An arginine sits in a loop of cyclic pyranopterin monophosphate synthase, a long, positively charged side chain beside a patch rich in alanine, valine and glycine. This surface is the target for an 89-residue helical minibinder. Every structure and binding outcome described here comes from computational prediction, not from measurement.

The target sequence: MPRRLSHLDADNRVRMVDVGDKAVTERSASARAIVTLPSACVAVLKAGGATRKGNVFEVARLAGIMAAKRTSDLIPLCHQIPLAGVSVEVVLKGKRLVITTSARCSGQTGVEMEALTAASVTALTVYDMLKAVSHDMVIGSIELLTKDGGRSGRIDRRKNR

The starting design: SNPSSEAAQLIAQLAAIIAILDELLNDPDGKYGLSPEHREILRGLRIVVVQFAEDLKENPDGPYEKIRDSISNVIEIIKEVLEEAARAQ

The binder's second helix supplies most of the starting interface. Its Glu37, Glu40 and Ile41 gather around target Ser39, while its Leu45, Ile47, Val48 and Phe52 cover the largely nonpolar patch and its Gln51, Glu54 and Asp55 meet the loop arginine, target Arg52. From the third helix, Asn73 and Ile77 reach target Ala47. All mutations are in the binder, and each trial is built on and compared with the running best.

The first trial changes Lys66 to Leu and Ile77 to Val, both in the third helix, for a predicted gain. Lys66 only grazes target Glu58, whereas leucine settles against target Ala50. Valine keeps isoleucine's contacts with target Lys46 and Ala47, and binder Glu80 picks up a salt bridge to that lysine. The new nonpolar contact may be what helps, though neither mutation is tested alone. Both are carried forward.

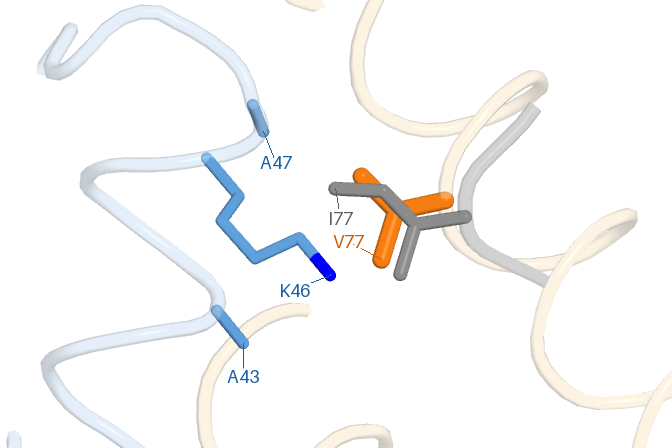
Ile77 to Val beside target Ala43, Lys46 and Ala47, with the old side chain in gray, the new one in orange and target residues in blue. In every panel, a dashed line is a polar contact in that particular model; the text follows the consensus of the predictions, so the two can differ.

Next comes Glu37 to Asp in the second helix, and predicted binding is essentially unchanged. Although shorter by one carbon, aspartate makes the same hydrogen bond to target Ser39 and the same salt bridge with target Lys95. The running best keeps its glutamate.

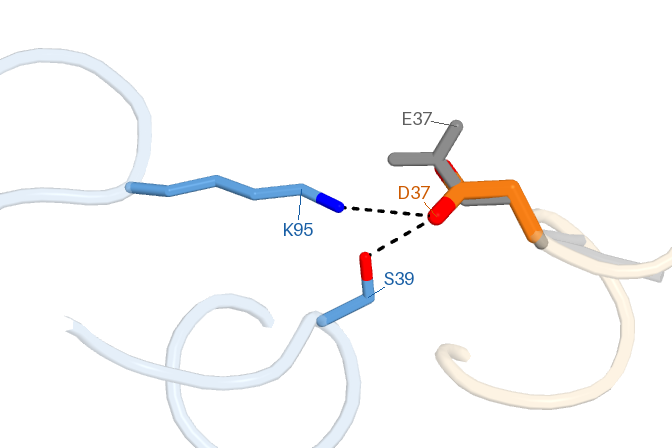
Glu37 to Asp with target Ser39 and Lys95.

Changing Ile41 to Thr and Leu45 to Lys brings a large predicted loss. Both original side chains rest on target Ala43, with Ile41 also touching target Ser39, and the variant cannot be placed reliably on the target. A hydroxyl and a charge are plausibly poor partners for an alanine methyl group, but either mutation could be responsible.

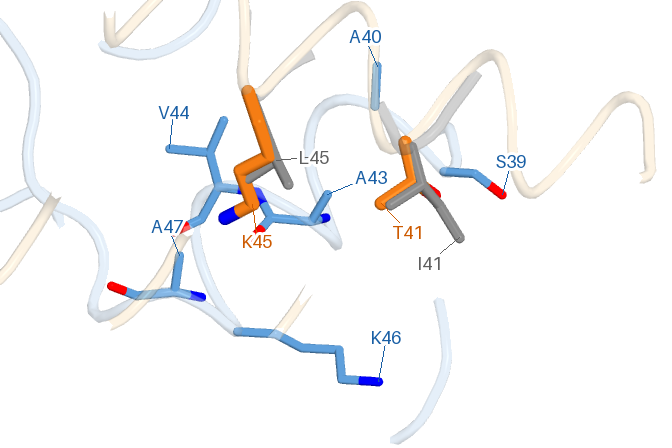
Ile41 to Thr and Leu45 to Lys, overlaid on the earlier pose near target Ser39, Ala43 and Ala47.

The fourth trial combines Glu40 to Asp, Ser72 to Pro and Asn73 to Arg, and it ranks better. In the third helix, arginine gives up asparagine's hydrogen bond to the backbone of target Ala47 but lies along both Ala47 and Gly48. Binder Leu66 also gains a contact with target Gly54. Asp40 touches target Ser39 and Ala40 more lightly than glutamate does, and position 72 has no consistent target contact before or after. Broader packing by the third helix could explain the gain, although the credit cannot be divided. All three mutations join the running best.

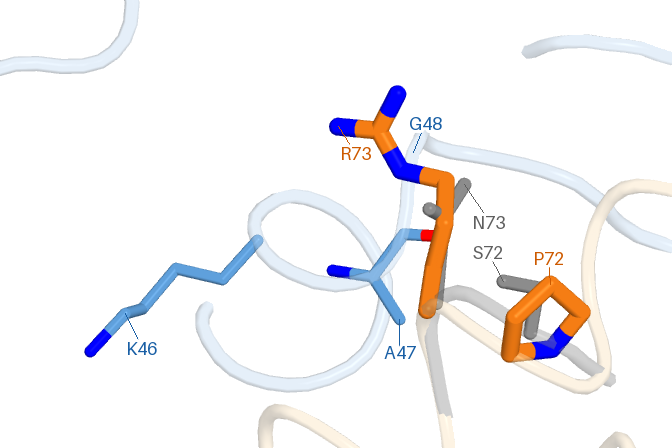
Asn73 to Arg and Ser72 to Pro, shown with target Lys46, Ala47 and Gly48.

With Phe52 to Leu and Leu66 to Val, the design underperforms in silico. Phenylalanine spans target Ala50 and Thr51, while leucine reaches only Thr51. At position 66, valine holds on to target Ala50 but loses Gly54. Binder Glu37 adds some packing against target Ser39, apparently too little to offset the thinner coverage of the loop. Neither mutation is kept.

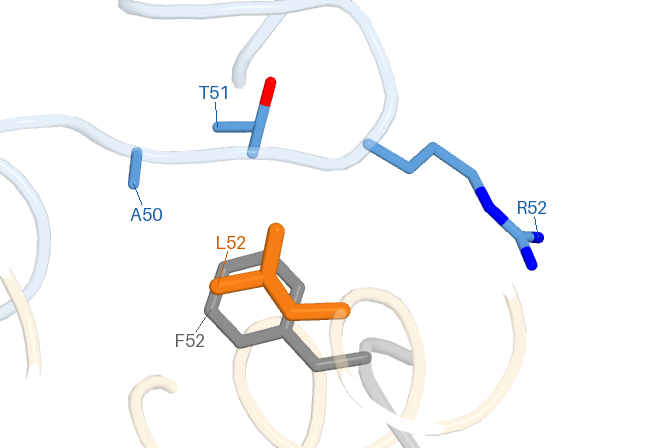
Phe52 to Leu next to target Ala50, Thr51 and Arg52.

Asp55 to Arg, Leu66 to Lys and Arg73 to His together are strongly disfavored by the calculation. No dependable bound structure emerges, so the old contacts are the only guide. Asp55 forms a salt bridge with target Arg52, which another arginine would be expected to repel. The packing of Leu66 on target Ala50 and Gly54, and of Arg73 on target Ala47 and Gly48, may suffer too.

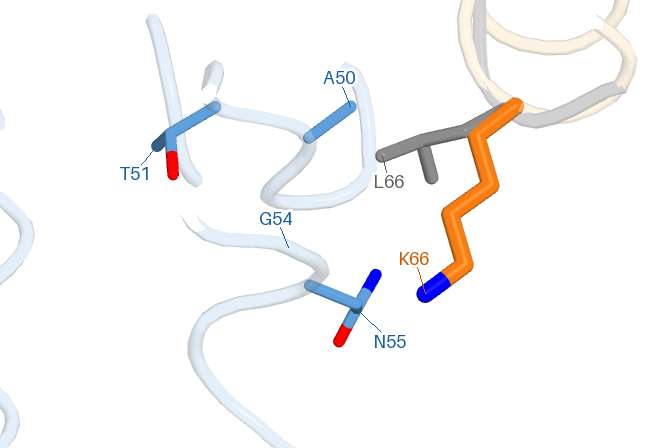
Leu66 to Lys, superimposed on the earlier pose by target Ala50, Thr51, Gly54 and Asn55.

The seventh trial makes Arg73 to His alone, and predicted binding is reduced. Histidine still touches target Ala47 but no longer Gly48, suggesting that arginine's reach is useful. The loss is smaller than in the previous trial, so the mutations at 55 and 66 probably add a cost between them. Arg73 stays.

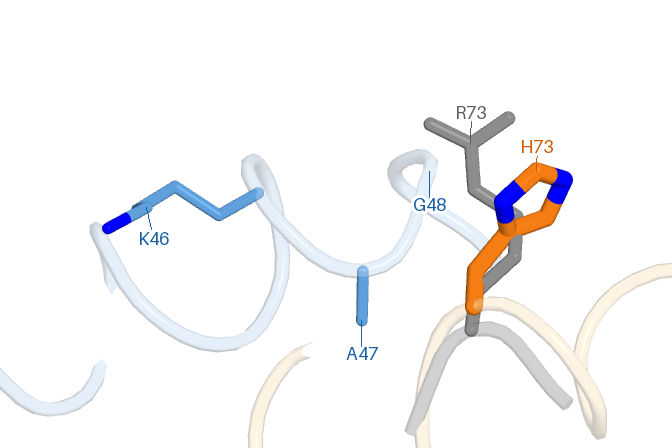
Arg73 to His alongside target Lys46, Ala47 and Gly48.

A variant with Val48 to Trp and Gln51 to Trp ranks far worse. In the running best, these second-helix residues fit against target Val44 and Arg52, respectively. The tryptophans may be too bulky to let the helix lie close, but the variant's placement is too uncertain to confirm a clash.

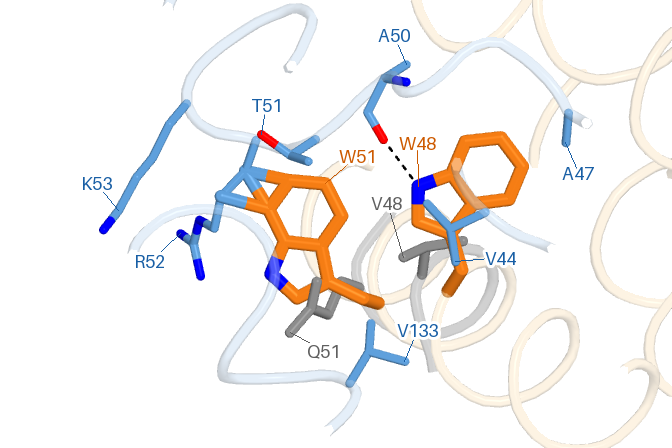
Val48 to Trp and Gln51 to Trp, with target residues including Val44, Arg52 and Val133.

Combining Leu45 to Ile, Asp55 to Tyr and Arg73 to Tyr sharply reduces predicted binding. Tyrosine cannot reproduce Asp55's salt bridge to target Arg52, isoleucine changes the branching that faces target Ala43, and a rigid ring replaces the flexible arginine along target Ala47 and Gly48. Without a trustworthy model of the complex, all three remain suspects.

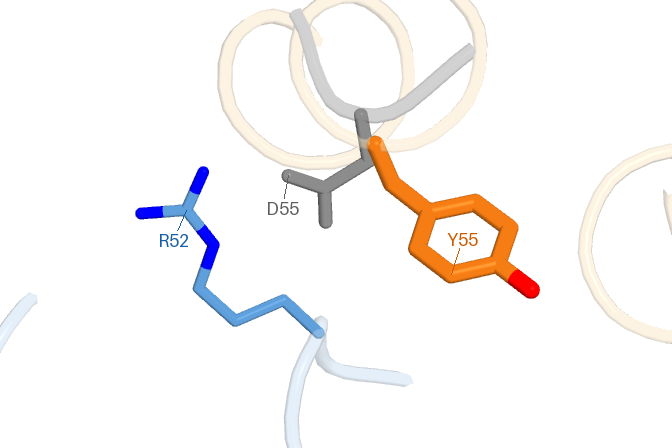
Asp55 to Tyr, laid over the earlier pose beside target Arg52.

The tenth trial returns to Glu37 to Asp, which ranks about level with the running best. Once again, either acid reaches target Ser39 and Lys95, so the exact length seems to matter little. Glu37 remains.

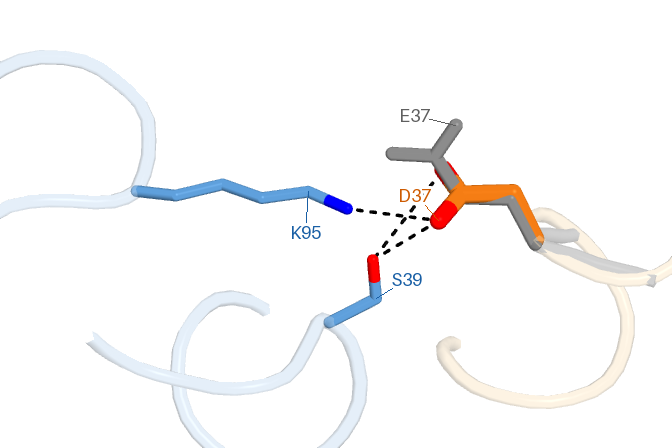
Target Ser39 and Lys95 around the Glu37 to Asp mutation.

Pairing Leu66 to Lys with Arg73 to Met gives a large predicted loss. The variant has no reliable docked position. Lysine puts a charge where leucine meets target Ala50 and Gly54, and methionine removes one near target Ala47 and Gly48. The starting design forms an interface with Lys66, so lysine alone may not account for the whole drop.

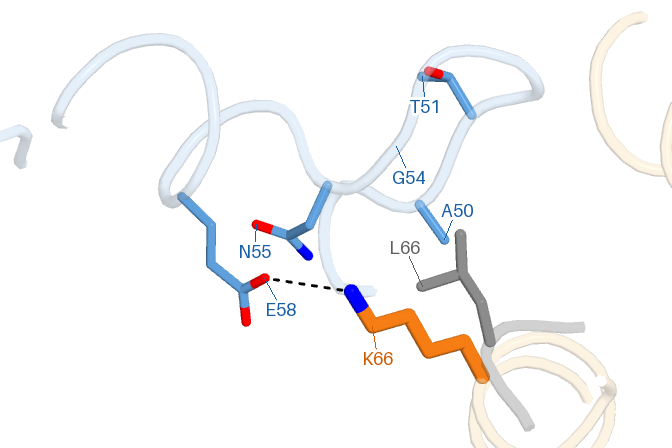
Leu66 to Lys among target residues including Ala50, Gly54 and Glu58.

On its own, Val48 to Glu is heavily disfavored by the calculation. Glutamate retains valine's contact with target Val44 and extends to target Thr51 and Val133. The likely trouble is that a carboxylate must shed water to enter this mostly nonpolar spot and finds no salt bridge in return. Touching more of the target need not help when the chemistry is mismatched.

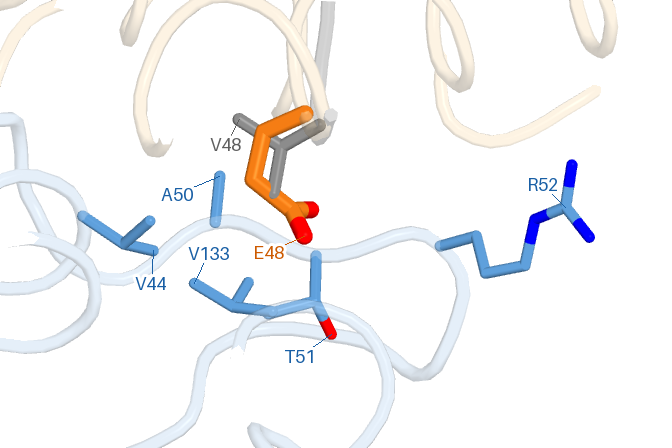
Val48 to Glu with target Val44, Thr51 and Val133.

Asp40 to Leu with Arg73 to Tyr underperforms by a wide margin in silico. Asp40 only brushes target Ser39 and Ala40, Arg73 lies on target Ala47 and Gly48, and the replacements' contacts cannot be assigned with confidence. Tyrosine may fit poorly where histidine also falls short, but the contacts do not settle the cause.

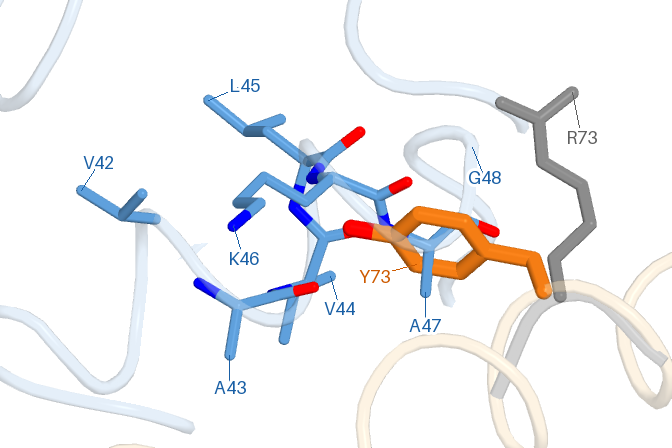
Arg73 to Tyr, mapped onto the earlier pose near target Lys46, Ala47 and Gly48.

The fourteenth trial makes Leu45 to Ile, Gln51 to Asn and Asp55 to Gly, and ranks far worse. It reshapes the residue on target Ala43, shortens a neighbor of target Arg52 and removes an acid paired with that arginine. Glycine also tends to destabilize helices. Any of these could contribute, and no clear binding mode is available to distinguish them.

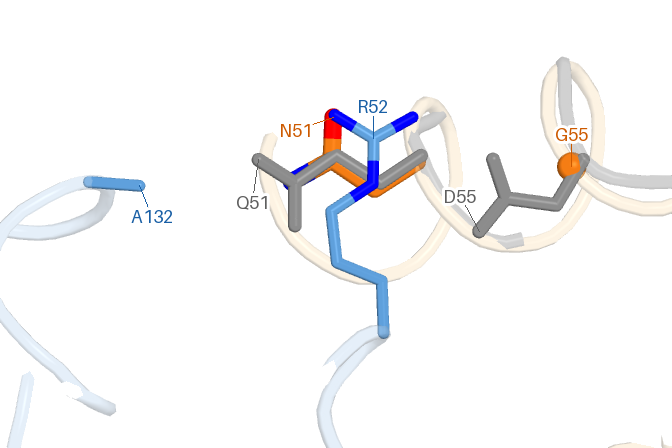
Gln51 to Asn and Asp55 to Gly, shown with target Arg52 and Ala132.

Ile41 to Ala, a single mutation in the second helix, improves predicted binding. Alanine keeps the contact with target Ser39 but loses Ala43, and binder Glu37 loses its hydrogen bond to target Ser39 and its salt bridge with Lys95. In exchange, binder Asp40 packs against target Ser39 and hydrogen-bonds to the target backbone at Ser39 and Ala40. The smaller side chain seems to let the aspartate approach the start of a target helix, where exposed backbone NH groups typically welcome a carboxylate. Ala41 is carried forward.

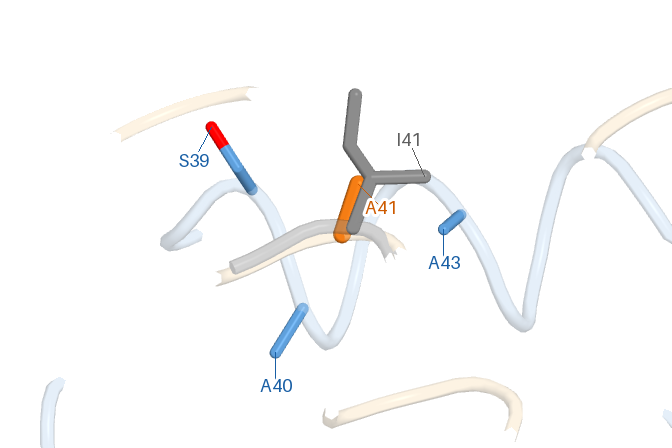
Ile41 to Ala facing target Ser39, Ala40 and Ala43.

Ala41 to Val together with Glu80 to Gln produces a predicted loss. Valine regains target Ala43 and binder Glu37 recovers its polar contacts, but Asp40 loses its backbone hydrogen bonds and its packing on target Ser39. In the third helix, Glu80 by now only skims target Lys46, and glutamine makes no lasting contact. The reversal fits the idea that bulk at 41 holds Asp40 away, though Gln80 may share the blame. Neither mutation is kept.

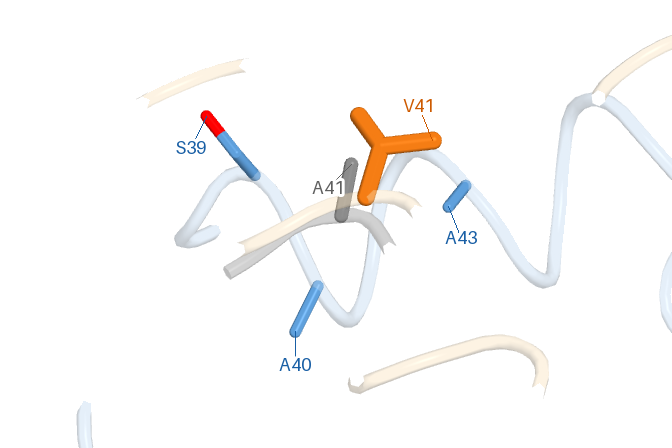
Ala41 to Val near target Ser39, Ala40 and Ala43.

The overall best comes from the fifteenth trial and ranks far better than the start, with a confidently predicted interface. Its new residues are Asp40, Ala41, Leu66, Pro72, Arg73 and Val77.

The final design: SNPSSEAAQLIAQLAAIIAILDELLNDPDGKYGLSPEHRDALRGLRIVVVQFAEDLKENPDGPYELIRDSIPRVIEVIKEVLEEAARAQ

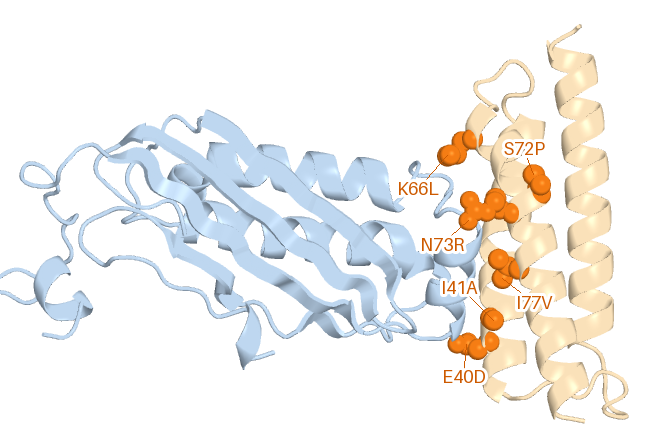
The whole final complex, with the target in pale blue, the binder in pale orange and side chains that differ from the start as orange spheres.

Against this target, the predictions favor a nonpolar center of well-fitted side chains: binder Leu45 on target Ala43, Val48 on target Val44, Phe52 over target Ala50 and Thr51, and Leu66 against target Ala50 and Gly54. Binder Ile47, never varied, extends this surface to target Val133, and Val77 extends it to target Ala43, Lys46 and Ala47.

Around that center, the favored design meets target Arg52 with Gln51 and the acids Glu54 and Asp55, and lays the long Arg73 across target Ala47 and Gly48. It also pairs a small residue at 41 with an aspartate at 40 that can reach the target backbone. The clearest things to avoid are a negative charge at binder position 48, histidine at 73 and isoleucine's bulk at 41. Combined mutations warn more tentatively against lysine at 45 or 66, tryptophans at 48 and 51, smaller side chains at 52 and 66, and losing the acid at 55.